# Mutating a nanobody against a Gimesia tetratricopeptide repeat protein

The target was a tetratricopeptide repeat protein from Gimesia, possibly a single domain of it. The binding site combined its N-terminus with nearby loops and helices, and the binder was a nanobody (VHH). Nothing was tested at the bench: all structures and effects on binding were computed.

Target sequence: MPGVEFAARKAVALAGLGKLDEALTVMEPFSDPSKIPHWLYLSRLADVYETGGELERSLECRAQAYEADIGNSALQLSYANALLRMDRDLQRAGQLVEELEQQKLSDQQETILPLVKGLLELNRGNYREAVNQCTEAVNRLKPYVANQAYSRLYADNARAYTAIALAELGEMEEAERLFQSALPRLEALKSKRTIERYQQAVQRSQT

Starting nanobody: EVQLVESGGGLVQAGGSLRLSCVASGITIKNNLMAWYRQPPGNERDWVATIYNGNPSYADSVKGRFTVSRDNAKNTLYLQMNSLEPEDTATYYCWDDANTIWGQGTLVTVSS

Co-folded model of the target and the binder:
Amino acid sequence: MPGVEFAARKAVALAGLGKLDEALTVMEPFSDPSKIPHWLYLSRLADVYETGGELERSLECRAQAYEADIGNSALQLSYANALLRMDRDLQRAGQLVEELEQQKLSDQQETILPLVKGLLELNRGNYREAVNQCTEAVNRLKPYVANQAYSRLYADNARAYTAIALAELGEMEEAERLFQSALPRLEALKSKRTIERYQQAVQRSQT
Amino acid sequence: EVQLVESGGGLVQAGGSLRLSCVASGITIKNNLMAWYRQPPGNERDWVATIYNGNPSYADSVKGRFTVSRDNAKNTLYLQMNSLEPEDTATYYCWDDANTIWGQGTLVTVSS
């Protein structure tokens, strides 16, 4: 039996090349809950769908993974982040953040939790608090950005969310500076929703 | 040279307990997704328990009775099996996902 983590990496790569059907075929052997933990299958399937551009199906998989292993902080974090990035179900996202705050988290999870909290506050319209949380996220990520690609991504997302919040607050010069610092990676990773949110925030601020 | 070696199996009465060990050599299992599987006589190999980043998961049939753990200093995976039932009779296998390797198995027989 092939390893699930290797298979998942292969499936994500295939999805990124536009070969979602092939990616799903790679994952199919793991769909039987008698063969691996079902939450693990669902969590990796969510990554495949997300990379393949099937964001609704990805979110469904993350919800199912969370329900399949209640109390799993990695699932709580990924589900909350997905809800918030899609601007969905703020009540559920807030509940997941509260659950995370009651748990013992890994150092990595502690580093990125302010990013998720910042996005929560951004989506709630609490723009000053979103700035505070996302600034904390950038500060916690700073030691890792030179050597870790995911830390660079998270830091750029935190800067973009800060910029969106600042634009909503009317602080346009700083908002534009921060957004421009994050924009190259957002474009390279095709983060269209985040870019569009900033453009909309600027437009609202100018009218 | 890379090996997983299970031990601790045997014959036990229903309601009894056993502790299985899986010693890894030639690889380091720290942070790996490690699992226990079992193969009942005449059946396919089924998932029992997984540990990944310190987070254990269990098949429904063993929740509350079995506990998986890992001692990184000893490079060893454990399965504590309590309240054993005849349906737990199987050959138990250790699995390392990163290296795609099985142990040779250890037989557990639970008699009524």

Numbering is sequential along each chain and follows no antibody scheme.

In the starting model, the nanobody's framework gathered around target Lys35. Binder Glu44 and Asp46 formed salt bridges with it, Tyr37 and Arg45 added hydrogen bonds, and Trp47 lay along the surrounding loop. In the binder's CDR2 loop, Thr50 met target Pro37, Tyr52 met target Glu5, and Ser57 met target Trp39. From CDR3, Asp97 reached the target's N-terminal backbone.

## Step 1: Y52I

With Y52I in CDR2, the modelled interaction got stronger. The tyrosine had rested against target Glu5 and hydrogen-bonded to it. Isoleucine leaned on target Trp39 instead, while binder Leu33 took up contact with Glu5. A nonpolar side chain against the indole ring was probably worth more than the lost hydrogen bond. The mutation was kept.

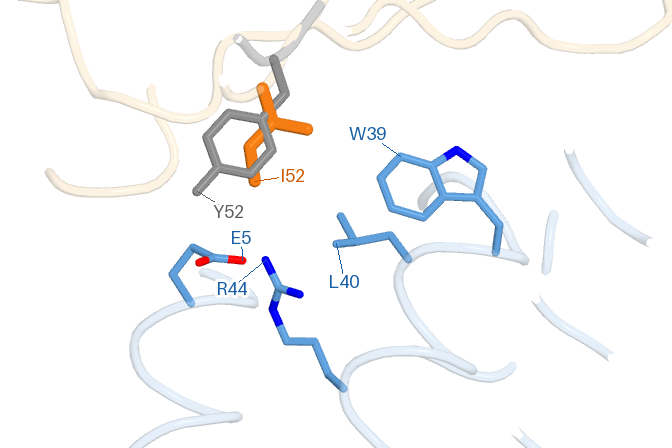
Y52I with target Glu5, Trp39, Leu40 and Arg44, showing the old side chain in gray, the new one in orange and target residues in blue. In every panel, a dashed line is a polar contact in that particular model; the discussion ignores those that don't recur across predictions.

## Step 2: T50R

T50R, also in CDR2, was predicted to diminish binding sharply and was dropped. Threonine had sat against target Pro37, but the arginine variant could not be placed reliably. A long, charged side chain may be hard to accommodate beside that nonpolar ring.

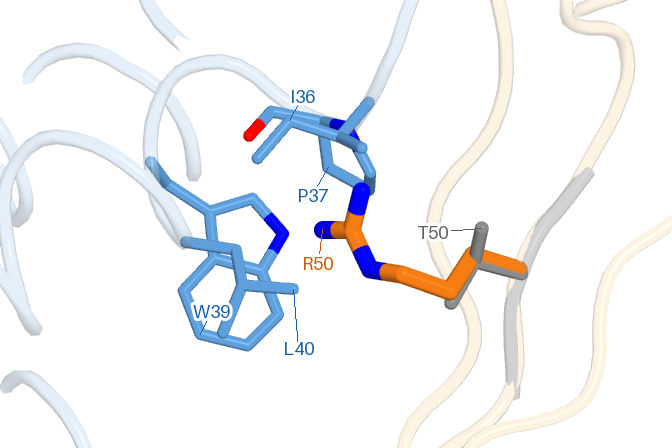
T50R laid onto the earlier design's pose, with target Ile36, Pro37, Trp39 and Leu40.

## Step 3: L33H + N55L + T100P

Changing all three CDRs with L33H + N55L + T100P made the modelled interaction much weaker. Binder Leu33 had touched target Glu5, binder Asn55 had grazed target Trp39, Asp69 and Asn72, and binder Thr100 had met target Pro2. The variant had no trustworthy pose, and no single mutation could be blamed. None was retained.

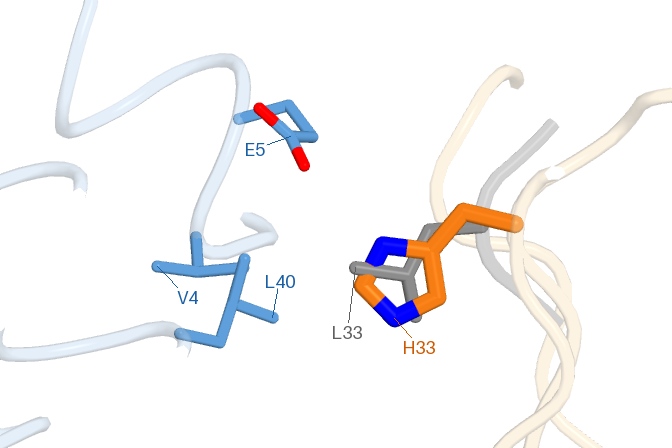
L33H with target Val4, Glu5 and Leu40.

## Step 4: D97S

Predicted binding fell steeply with D97S in CDR3, so aspartate stayed. It had lain against target Gly3 and hydrogen-bonded to the backbone of Val4 and Glu5. These target residues begin a helix, where exposed backbone NH groups suit a carboxylate. Short, neutral serine was probably a poor substitute, although its contacts remained uncertain.

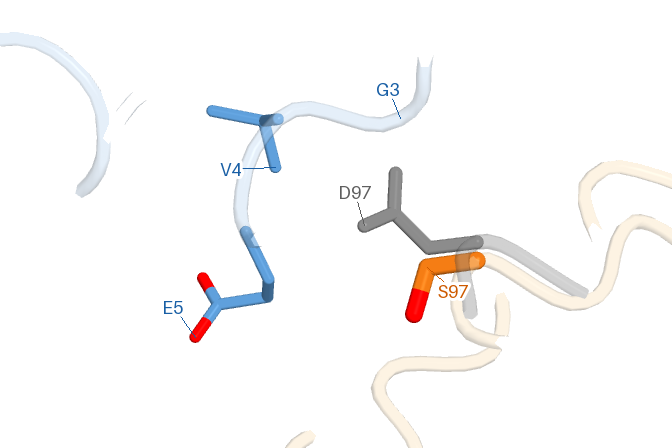
D97S laid onto the earlier design's pose, with target Gly3, Val4 and Glu5.

## Step 5: N55M

N55M in CDR2 left the modelled interaction essentially unchanged. Methionine settled against target Asn72, replacing asparagine's glancing contacts with target Trp39, Asp69 and Asn72. Closer contact with this polar loop apparently offered little by itself, and the mutation was not adopted.

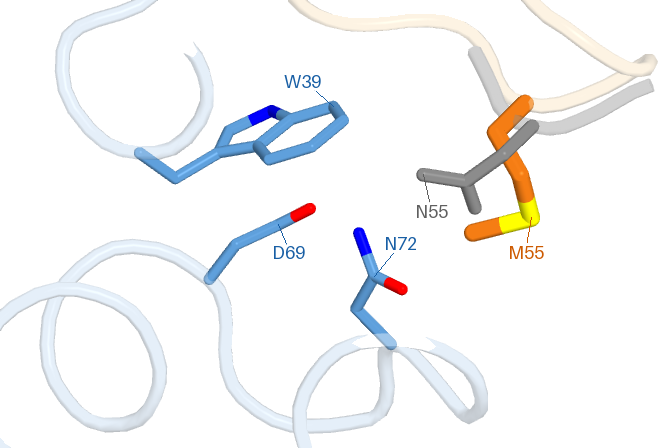
N55M with target Trp39, Asp69 and Asn72.

## Step 6: T100E

T100E in CDR3 was predicted to boost binding. Glutamate preserved threonine's contact with target Pro2 and added a hydrogen bond to the backbone of target Gly3, plausibly through its longer reach. Binder Tyr37 stopped resting against target Lys35, an apparently tolerable loss. The best design so far now carried Y52I + T100E.

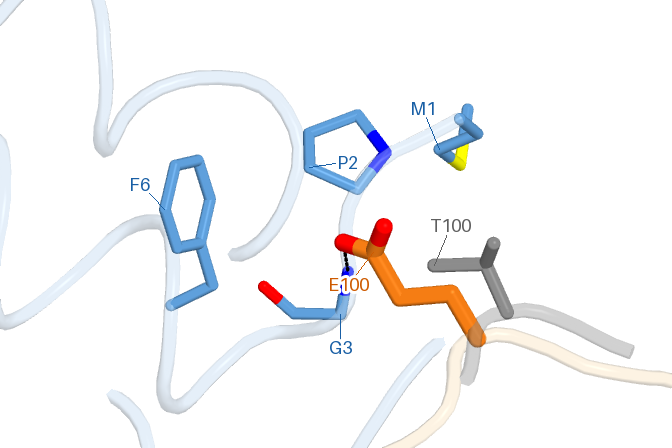
T100E with target Met1, Pro2, Gly3 and Phe6.

## Step 7: S57R

After S57R in CDR2, the modelled interaction was far weaker, and the mutation was discarded. Serine had fitted against target Pro37 while hydrogen-bonding to target Trp39. Arginine may have been too bulky for that space, though no dependable pose emerged to confirm this.

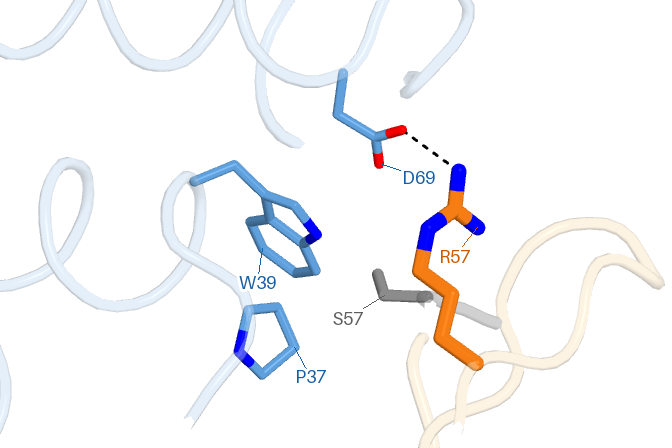
S57R with target Pro37, Trp39 and Asp69.

## Step 8: D97T

D97T greatly diminished predicted binding and was set aside. The binder's aspartate had been close to the like charge of target Glu5, so a neutral residue might have relieved some repulsion. Yet threonine, like serine, left the binder's placement unresolved. The carboxylate's hydrogen bonds to the target backbone probably outweighed that repulsion.

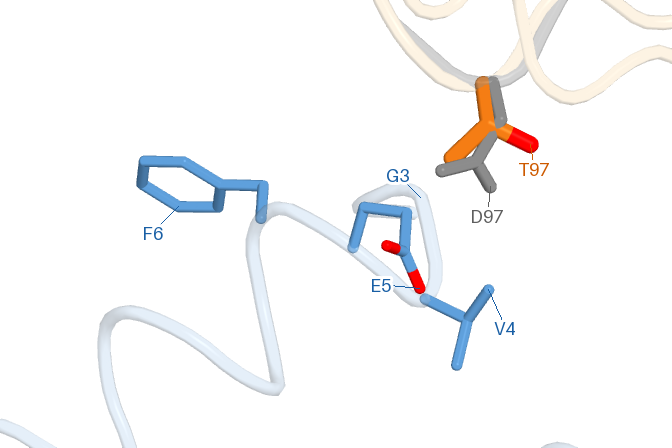
D97T laid onto the earlier design's pose, with target Gly3, Val4, Glu5 and Phe6.

## Step 9: N55Q

N55Q made no appreciable difference to predicted binding. In the best design so far, Asn55 had been hydrogen-bonded to target Asp69, whereas glutamine lay against target Asn72. One modest contact seemed to replace another, and asparagine remained.

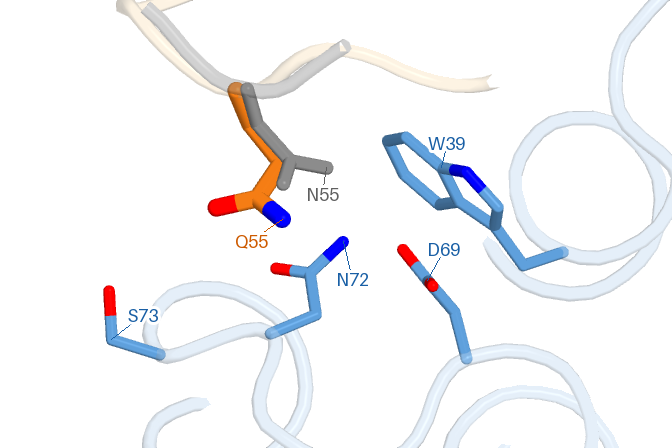
N55Q with target Trp39, Asp69, Asn72 and Ser73.

## Step 10: S57G

S57G weakened the modelled interaction considerably and was rejected. Glycine lost serine's hydrogen bond to target Trp39 and only brushed that residue and Pro37. Binder Asn55 gained contact with Trp39, but the framework lost the Glu44 salt bridge and Arg45 hydrogen bond to target Lys35, along with Trp47's backbone bond to target Ser34. Together with S57R, this suggested that a small hydroxyl-bearing side chain helped seat the wider interface.

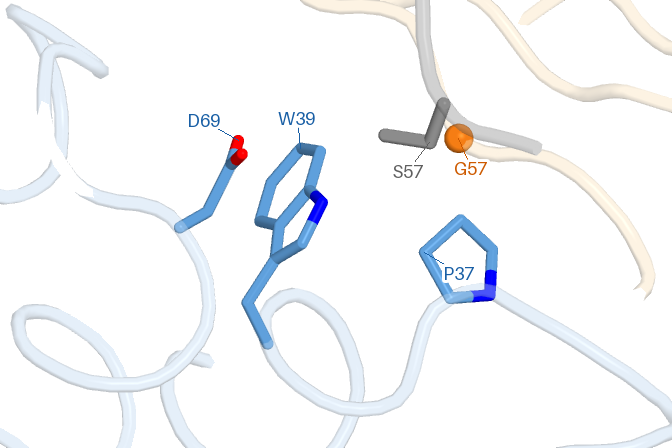
S57G with target Pro37, Trp39 and Asp69.

## Step 11: T50L

With T50L, predicted binding rose. Leucine touched target Pro37 as threonine had, presumably offering a better nonpolar match without arginine's charge. Binder Asp46 gained contact with target Ser34, and binder Trp47 hydrogen-bonded to the backbone of target Pro33, although binder Asn55 lost its bond to target Asp69. T50L joined Y52I + T100E.

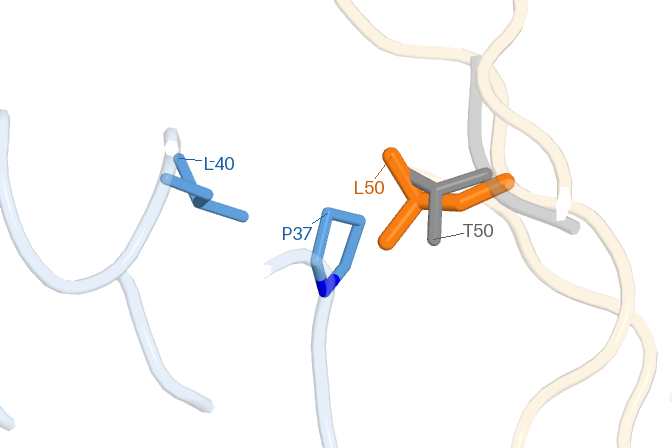
T50L with target Pro37 and Leu40.

## Step 12: K30G + L33T + N55R

The combination K30G + L33T + N55R strengthened the modelled interaction, and all three were carried forward. In CDR1, neither Lys30 nor Gly30 engaged the target consistently, and Thr33 only skimmed target Glu5, where leucine had made firmer contact. Binder Asn55 had by then lacked a stable partner, but arginine formed a salt bridge with target Asp69 and lay against Asn72. Binder Leu50 also reached target Leu40. The new charge pair was a plausible contributor, but this step could not separate the mutations' effects.

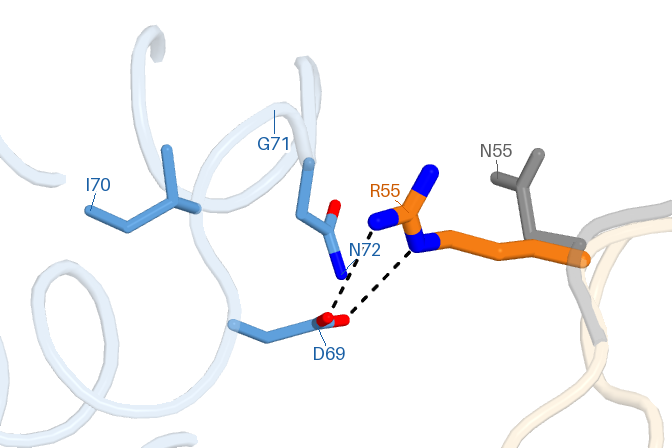
N55R with target Asp69, Ile70, Gly71 and Asn72.

## Step 13: T33R

T33R was predicted to diminish binding substantially and was not kept. Where threonine had hardly reached target Glu5, arginine formed a salt bridge, but it also approached the positive charge of target Arg44. Binder Ala35 and Trp47 gained contact with target Met1, and binder Tyr37 with target Pro2. Meanwhile, binder Asp46 lost its hydrogen bond to target Ser34, and binder Leu50 and Ser57 parted from target Leu40 and Pro37, respectively. Repulsion and rearrangement probably cost more than the salt bridge supplied.

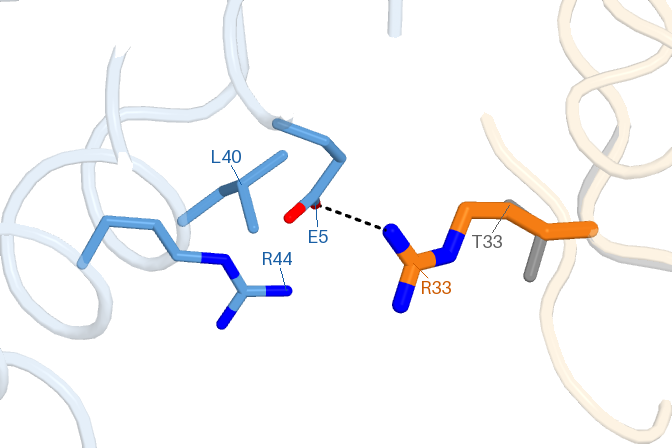
T33R with target Glu5, Leu40 and Arg44, the old binder laid onto the new pose.

## Step 14: R55G

R55G left the modelled interaction much weaker, so arginine stayed. Glycine gave up the salt bridge to target Asp69 and the contact with Asn72. Binder Ile52 replaced Leu50 against target Leu40, and binder Ser57 lost touch with target Pro37. By changing position 55 alone, this step supported a role for arginine in the earlier combined gain, though glycine's flexibility may also have contributed to the drop.

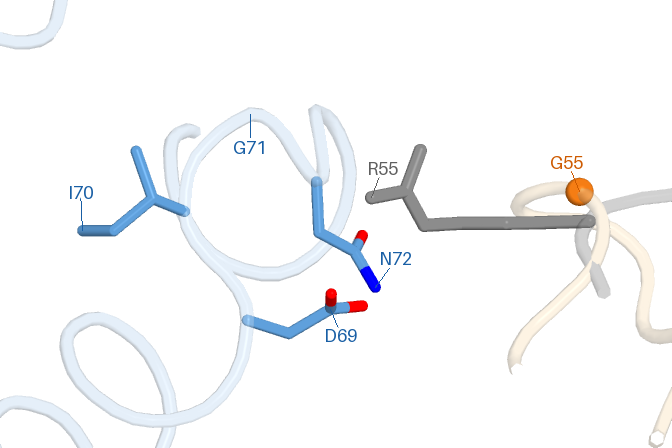
R55G with target Asp69, Ile70, Gly71 and Asn72.

## Step 15: D97W

D97W brought a large fall in predicted binding and was discarded. Tryptophan lay against target Glu5 and Leu40 but lacked aspartate's hydrogen bonds to the target backbone. Binder Arg55 gained contacts with target Ile70 and Gly71, and binder Trp102 with target Pro2. However, hydrogen bonds from binder Arg45 and Asp46 to target Lys35 and Ser34 disappeared, as did binder Leu50's contact with target Leu40. Added bulk apparently could not replace a well-placed carboxylate.

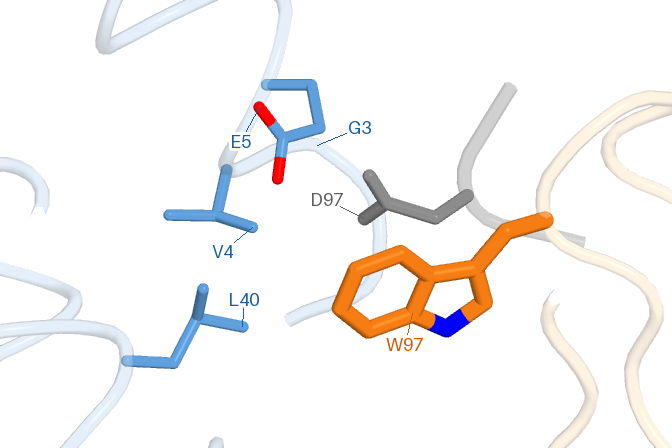
D97W with target Gly3, Val4, Glu5 and Leu40.

## The resulting design

The best design overall came from step 12 and carried K30G + L33T + T50L + Y52I + N55R + T100E. Its modelled interaction was far stronger than the starting nanobody's, and its interface was predicted with confidence.

Final nanobody: EVQLVESGGGLVQAGGSLRLSCVASGITIGNNTMAWYRQPPGNERDWVALIINGRPSYADSVKGRFTVSRDNAKNTLYLQMNSLEPEDTATYYCWDDANEIWGQGTLVTVSS

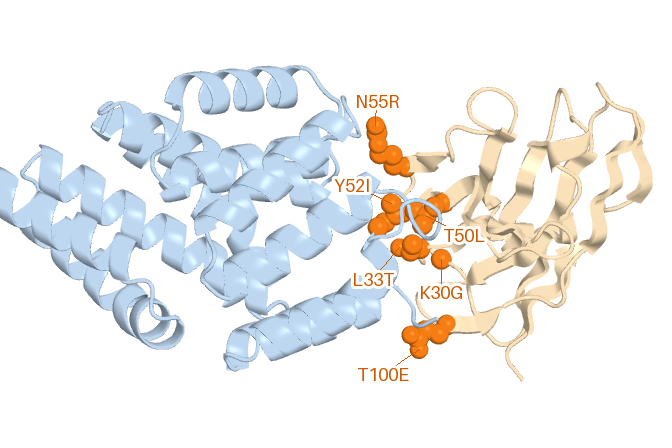
The whole final complex, with the target in pale blue, the binder in pale orange and side chains that differ from the start as orange spheres.

## What this target wants from a binder

The predictions favored acidic side chains at binder positions 97 and 100, hydrogen-bonding to the target's N-terminal backbone. Against target Pro37, Trp39 and Leu40, they favored nonpolar binder residues Leu50 and Ile52 beside a small, polar Ser57. At binder position 55, they favored arginine paired with target Asp69. Framework residues Tyr37 and Glu44 through Trp47 held the loop around target Lys35, though no mutation tested them.

The predictions argued against replacing binder Asp97 with serine, threonine or tryptophan, and against glycine at binder positions 55 or 57. They also disfavored arginine at 50 and 57, near the nonpolar patch, and at 33, where reaching target Glu5 meant approaching target Arg44. A new contact appeared most useful when it suited its neighbors and left the main anchors in place.